Interviewer: What chemical problem does this site on HypA, the hydrogenase maturation nickel metallochaperone from Dethiobacter alkaliphilus, pose for a minibinder?

Designer: It combines a strand edge with backbone groups to pair, an acidic helix, and hydrophobic patches, each calling for different chemistry. All structures and outcomes here are computed, not measured.

Interviewer: The target is: MHELSLISEVIEQVSRDACERGIEKVNSVTLTIGSLSHVQPDSLQFCFDLAKQQTILHDAALEIIKKEGNQLEIVEYEGEQAHGEHSC

The starting binder is: QLRRLRERREAEEEDGNRLTIRLVYIIEENEERQIKRLKRLFKYYTKIAKSGGDEQRKIAREIIKFIKKELKELEKELEEENEEEEENQ

Predicted structure:
């Protein structure tokens, strides 16, 4: 399985969106994993904890929700917006 | 310019700067896409393994192990697809 590659894409997409919105710190990310997917939640969590280092997600918690289907999907994230103008 | 900082859902948390953003994004499991990503990550983490602090180097080396494992698996999957195509000729 390619959990590191998949979770690295998650981190990249959340970081890109957060930067566009002036969010400087991400506190949590929520994913869904389809029940038919071969992706292992424990492996995703482990890879997330490694790959989030040195990113704005460095303190973020990953929440994984199983649902029917075969897709890995970002659902939402929570972040903190800067008080000043810090656009990327 | 009005709502550049938000898209679909805004946080209702009352501590000021906290926002919840609904970001619906499907991650594709295409092998070629993921191989390209892993090769880029390999270059990035190899640089950190050479020049980072002690903890950064330790984490980078562990990530590189996963990168190599995932690349081998993806390349094997592509090799199997090529063999299947040859059998159909």
């Amino acid at each position: 399985m390619h959990e590191l590659s998949l979770i690295s894409e998650v981190i990249e997409q959340v970081s890109r969106d957060a930067c566009e919105r002036g969010i400087e710190k991400v506190n949590s990310v929520t994913l869904t994993i389809g029940s038919l997917s071969h992706v292992q939640p424990d492996s995703l969590q482990f890879c997330f904890d490694l790959a989030k280092q040195q990113t704005i997600l460095h303190d973020a918690a990953l929440e994984i929700i199983k649902k029917e289907g075969n897709q890995l999907e970002i659902v939402e994230y929570e972040g903190e917006q800067a008080h000043g103008e810090h656009s990327c | 310019q009005l709502r550049r900082l938000r898209e679909r859902r805004e946080a209702e948390e009352e501590d000021g700067n906290r926002l919840t953003i609904r970001l619906v994004y499907i991650i594709e499991e295409n092998e070629e896409r993921q191989i390209k990503r892993l090769k880029r990550l390999f270059k990035y983490y190899t640089k950190i393994a050479k020049s980072g602090g002690d903890e950064q180097r330790k984490i980078a080396r562990e990530i590189i192990k996963f990168i190599k494992k995932e690349l081998k698996e993806l390349e094997k999957e592509l090799e199997e697809e090529n063999e299947e195509e040859e059998e159909n000729q």

In the first trial, is Tyr25Trp + Ile59Met going to bind the target worse?

Designer: Yes, it is predicted to be worse. On the binder's pairing strand, Trp25 reaches target Val14 and Asp17 but loses tyrosine's hydrogen bond to target Glu9, while binder Leu23 loses touch with Val14 and Asp17. The larger ring may crowd its neighbour. Met59, in the second helix, gains packing on target Gln53 and Gln54, and the two effects can't be separated.

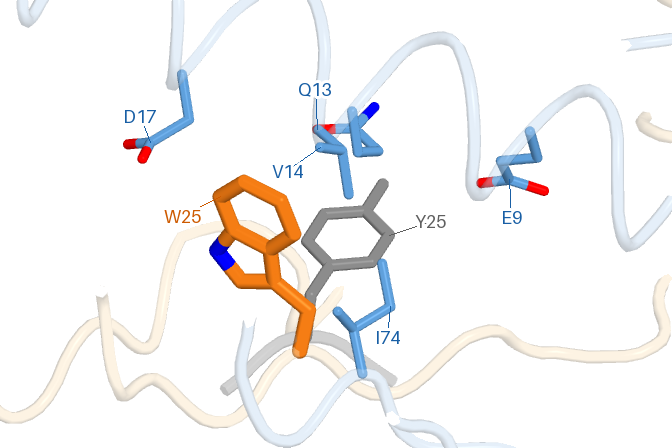
Tyr25Trp with target Glu9, Gln13, Val14, Asp17 and Ile74, showing the old side chain in gray, the new in orange and target residues in blue. These views use one predicted model apiece and draw its polar contacts as dashes; the description keeps to bonds found in a majority of the models.

Interviewer: Rank Leu5Tyr + Glu70Trp against the running best: which binds more strongly?

Designer: The running best, by a wide predicted margin. The variant has no reliable placement on the target. Binder Leu5 has no lasting contact to lose, whereas Glu70, in the second helix, hydrogen-bonds to the backbone of target Glu3, Leu4 and Ser5. A carboxylate suits the free amide groups at the start of a helix, and tryptophan probably cannot replace that cap.

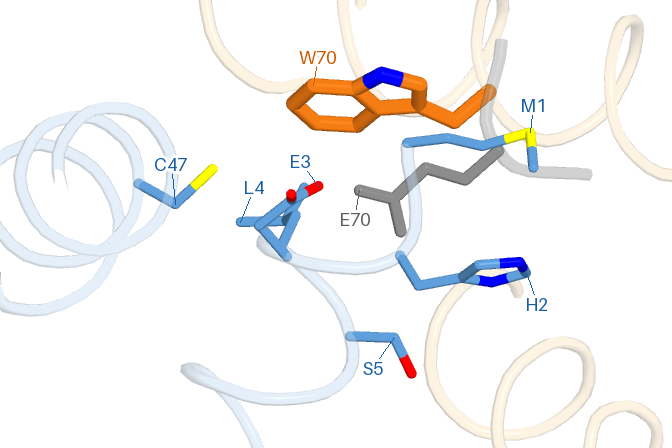
Glu70Trp with target Met1 through Ser5 and Cys47.

Interviewer: Does Arg4Gln + Arg18Gln bind more tightly than the running best?

Designer: No, predicted binding is essentially unchanged. Binder position 4 stays off the interface. On the pairing strand, Gln18 gives up arginine's salt bridge to target Glu80 and only grazes that area, so the bridge appears dispensable.

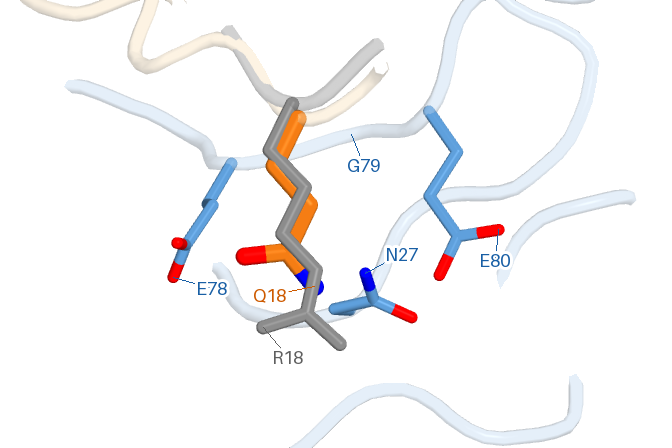
Arg18Gln with target Asn27, Glu78, Gly79 and Glu80.

Interviewer: Does Arg4Phe + Arg6Gly hurt or help?

Designer: Neither, the predictions say. Both positions lie near the binder's N-terminus, without a stable target contact before or after. Binder Tyr25 picks up a hydrogen bond to target Gln13, with no evident benefit.

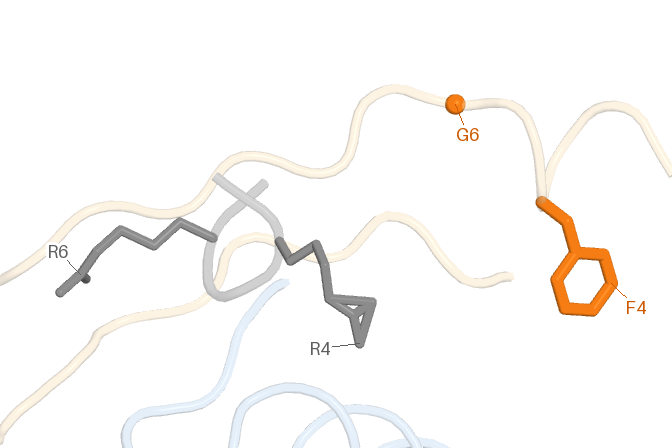
Arg4Phe + Arg6Gly, with the old binder laid onto the new pose and no target residue close enough to draw.

Interviewer: Compare Arg37Gln + Arg40Asn with the running best: which binds more tightly?

Designer: The running best, and the computed gap is large. In the binder's first helix, Arg37 forms salt bridges with target Glu9 and Glu12, and Arg40 with Glu12. Gln37 keeps a hydrogen bond to Glu12, Asn40 loses contact, and binder Tyr25 lets go of Glu9. Shorter, neutral side chains seem a poor match for this acidic surface.

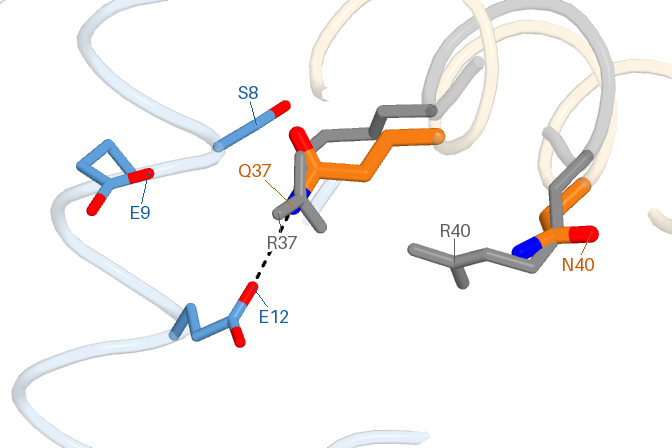
Arg37Gln + Arg40Asn with target Ser8, Glu9 and Glu12, the old binder laid onto the new pose.

Interviewer: Will Asn17Ala + Tyr25Met bind worse?

Designer: Yes, that is the prediction. In a binder loop, Ala17 keeps its backbone pairing with target Gln81 but loses asparagine's additional hydrogen bond there and its contact with target His83. Met25 still rests on target Gln13 and Ile74, but has no hydroxyl for Glu9. Both replacements for tyrosine lose that bond, which suggests it matters, though neither comes alone.

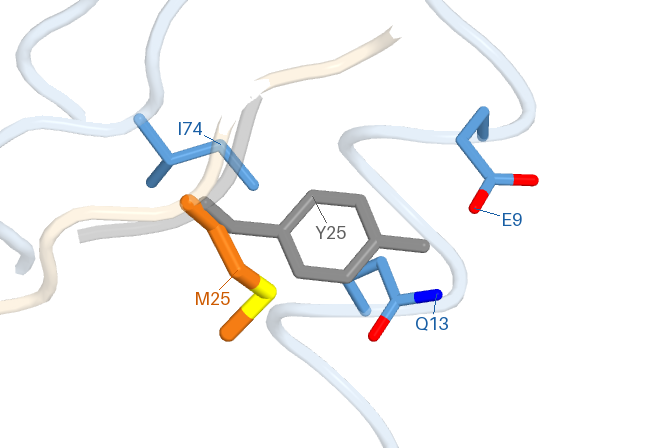
Tyr25Met with target Glu9, Gln13 and Ile74.

Interviewer: How does Leu5Val + Arg18Lys rank against the running best?

Designer: They look equivalent in the predictions. Binder Val5 stays clear of the target. Lys18 lies against target Glu80 but, although positive, does not keep the salt bridge.

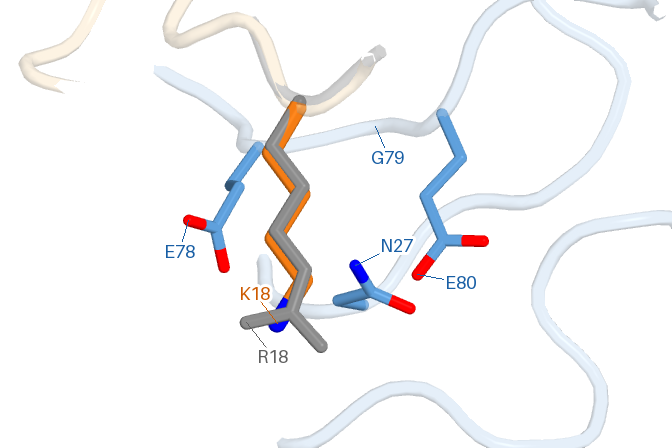
Arg18Lys with target Asn27, Glu78, Gly79 and Glu80.

Interviewer: Is Leu5Asp + Arg18Phe a tighter binder?

Designer: No, modelled binding is about the same. Binder Asp5 finds no steady partner, and Phe18 leans on target Glu80 without any charge pairing. Position 18 accepts polar, charged and aromatic side chains, perhaps because it is largely exposed to water.

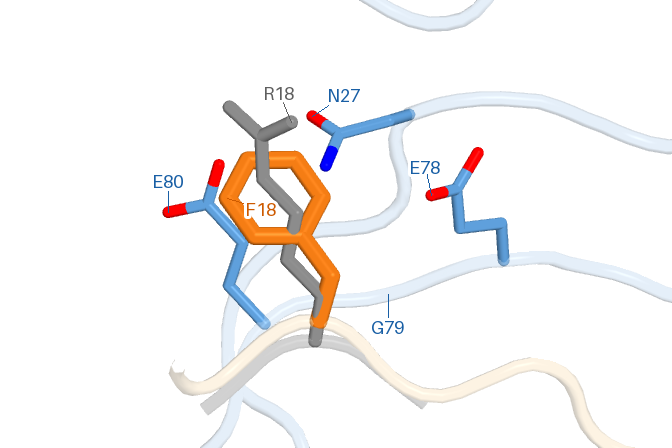
Arg18Phe with target Asn27, Glu78, Gly79 and Glu80.

Interviewer: Say whether Glu13His + Ile26Leu hurts or helps.

Designer: It helps predicted binding and becomes the running best. His13, on the binder's second strand, brushes target Gln81, where glutamate had no regular contact. Leu26, on the pairing strand, meets target Gln71 and Glu73 just as isoleucine does. Removing a negative charge near an acidic target might help, but the contacts don't explain the gain.

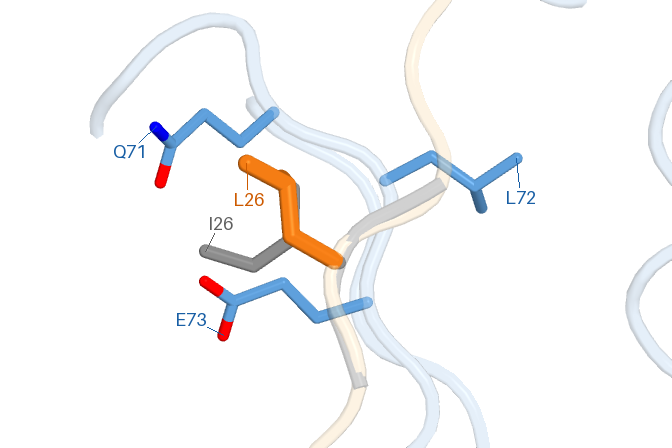
Ile26Leu with target Gln71, Leu72 and Glu73.

Interviewer: Which binds more tightly, Glu10Gly + Arg33Ser or the new running best?

Designer: The running best is expected to. In that design, binder loop residue Glu10 forms a salt bridge with target Arg21, which glycine removes, possibly loosening the loop too. Binder Arg33 pairs with target Glu9 in the starting design, but here neither it nor serine holds a contact. The lost Glu10 bridge is the more visible explanation.

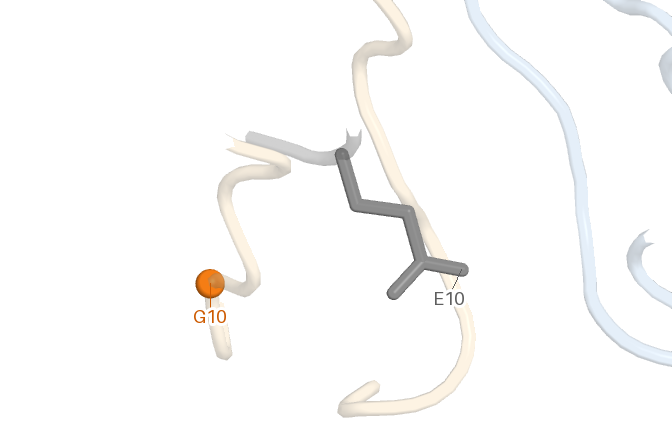
Glu10Gly, with the old binder laid onto the new pose and no target residue close enough to draw.

Interviewer: Is Arg8Ala + Arg40Lys going to bind worse?

Designer: Yes, computed binding is weaker. Arg8, on the binder's first strand, forms a salt bridge with target Asp17 and lies against target Arg21 despite their like charges. Alanine hardly reaches either. Binder Lys40 stays positive but only skims target Glu12, so arginine's reach and broad charged group may matter. Either swap could be responsible.

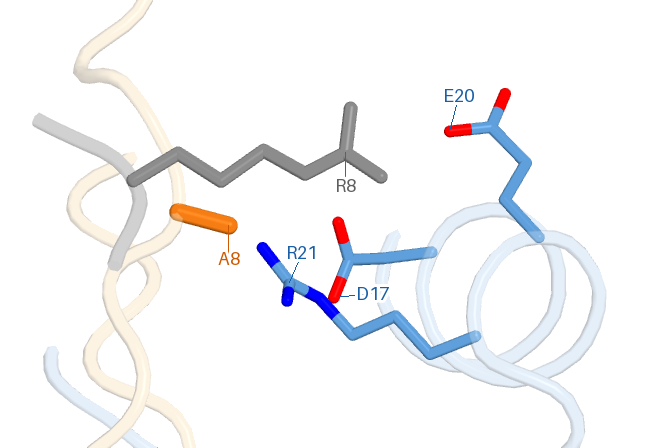
Arg8Ala with target Asp17, Glu20 and Arg21.

Interviewer: Rank Ile21Val + Glu62Leu against the running best.

Designer: The variant appears stronger in the predictions, so both swaps carry forward. Binder Val21 keeps its backbone pairing with target Tyr77 and its packing on Tyr77 and Arg21, though it no longer reaches target Ile23. In the second helix, Leu62 sits on target Leu50, as glutamate does. A hydrocarbon plausibly suits that neighbour better than a charge, but neither swap is tested alone.

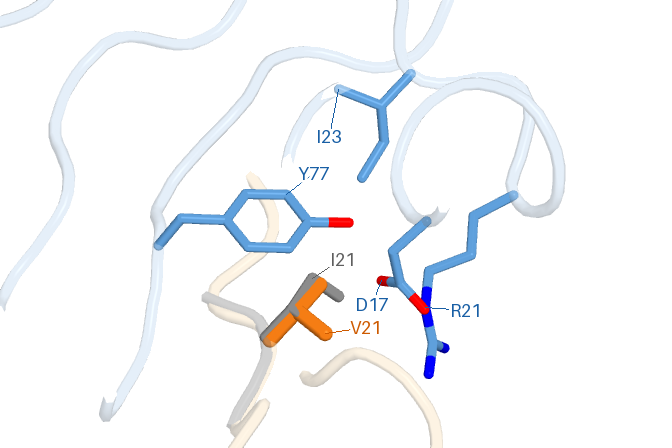
Ile21Val with target Asp17, Arg21, Ile23 and Tyr77.

Interviewer: Does Leu23Pro + Phe66Asn bind more tightly than this running best?

Designer: No, predicted binding is weaker. Binder Leu23 nestles among target Val14, Asp17, Ile74 and Tyr77 and pairs its backbone with Val75. Proline, lacking an amide hydrogen, loses that pairing and touches only Tyr77. In the second helix, Phe66 covers target Phe46 and Leu50, while asparagine turns to target Met1 and Leu4. Both swaps give up hydrophobic packing, a likely cost.

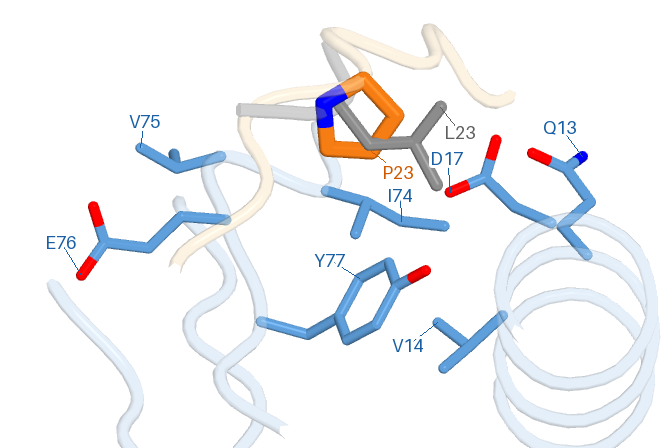
Leu23Pro with target Gln13, Val14, Asp17 and Ile74 through Tyr77.

Interviewer: Does Glu29Met + Arg37Val hurt or help?

Designer: It hurts predicted binding greatly. Binder loop position 29 touches target Leu6 either way. Val37, however, loses the salt bridges to target Glu9 and Glu12. Hydrogen bonds from binder Tyr25 to target Glu9 and binder Gln34 to target Ser5 also vanish, suggesting that Arg37 supports a wider polar network.

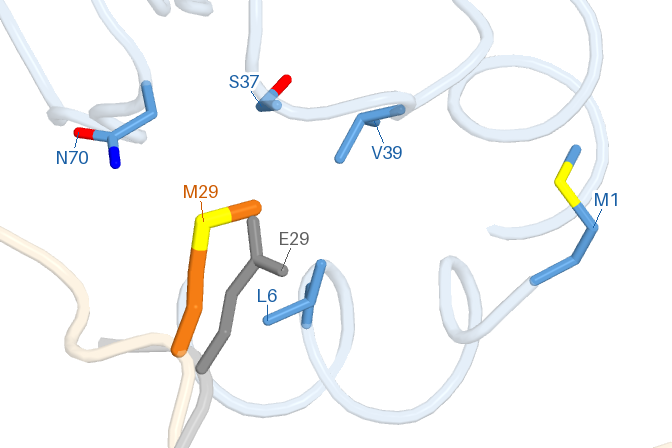
Glu29Met with target Met1, Leu6, Ser37, Val39 and Asn70.

Interviewer: Compare Arg37Val + Leu62Arg with the running best.

Designer: The running best is predicted to bind more tightly. Binder Val37 rests on target Ser8, with the same salt bridges and neighbouring hydrogen bonds missing, and Arg62 leaves target Leu50. Binder Glu29 gains contacts with target His2 and Ser5, which might explain why the drop is smaller than in the previous trial.

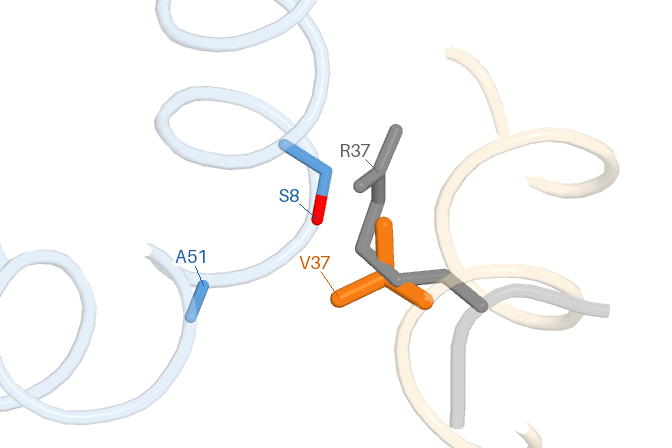
Arg37Val with target Ser8 and Ala51, the old binder laid onto the new pose.

Interviewer: Will Ile59Trp + Glu70Lys bind worse?

Designer: Yes, far worse by prediction. No trustworthy pose emerges, so the new contacts are unknown. Binder Ile59 ordinarily touches target Gln53, where tryptophan may be too bulky. Lys70 might seem suited to nearby target Glu3, but it cannot accept the backbone hydrogen bonds that glutamate does.

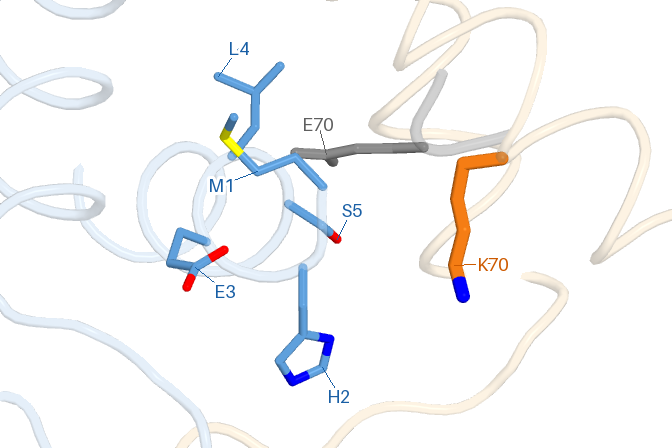
Glu70Lys with target Met1 through Ser5.

Interviewer: Where does Glu70Ile + Glu77Arg rank against the running best?

Designer: Far below it in predicted binding. Binder Ile70 touches only target Met1, the helix cap is gone, and binder Glu73 loses its hydrogen bond to the Met1 backbone. Position 77, further along the binder's helix, has no persistent contact as either residue, which points to Glu70 as the likelier cause.

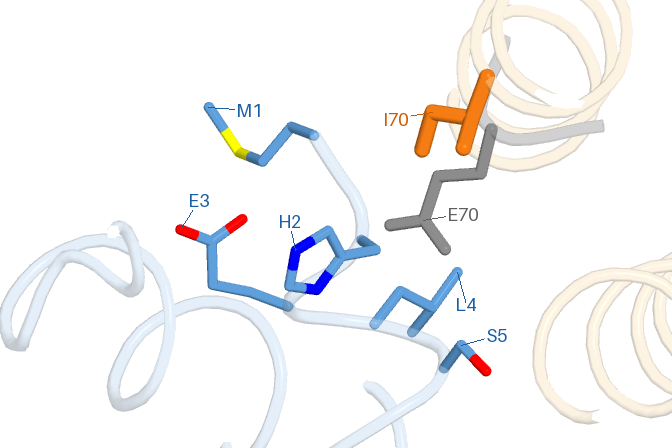
Glu70Ile with target Met1 through Ser5.

Interviewer: Which design comes out best overall?

Designer: The one carrying Glu13His + Ile21Val + Ile26Leu + Glu62Leu. It is predicted to bind better than the start, with a confidently modelled interface.

Its sequence is: QLRRLRERREAEHEDGNRLTVRLVYLIEENEERQIKRLKRLFKYYTKIAKSGGDEQRKIARLIIKFIKKELKELEKELEEENEEEEENQ

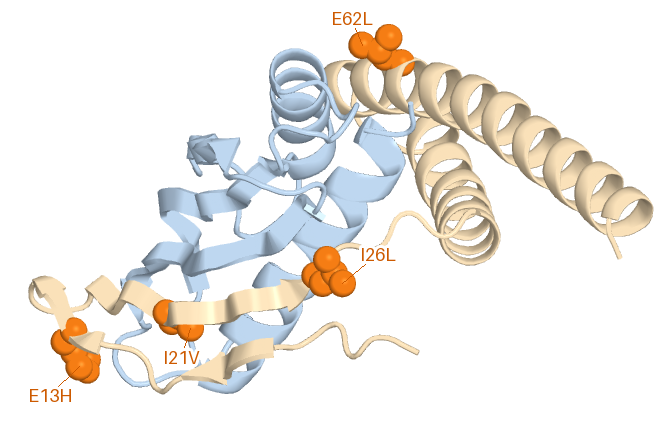
The final complex, with the target pale blue, the binder pale orange and side chains that differ from the start as orange spheres.

Interviewer: So what does this target want from a binder?

Designer: The predictions favor a strand paired along target Leu72 to Gln81, with aliphatic side chains at binder positions 19, 21, 23 and 27, and Tyr25 offering its hydroxyl to target Glu9. They favor binder Arg37 and Arg40 facing target Glu9 and Glu12, Arg8 facing target Asp17, and probably an acid at binder position 10. Binder Leu62 and Phe66 suit the hydrophobic patch at target Phe46 and Leu50, and binder Glu70 caps the target's first helix.

Binder positions 4, 5, 6 and 18 look tolerant. Although the swaps all come in pairs, the largest predicted losses consistently involve replacing Glu70 or Arg37. The predictions also argue against proline in the pairing strand and charged or polar residues over the hydrophobic patch.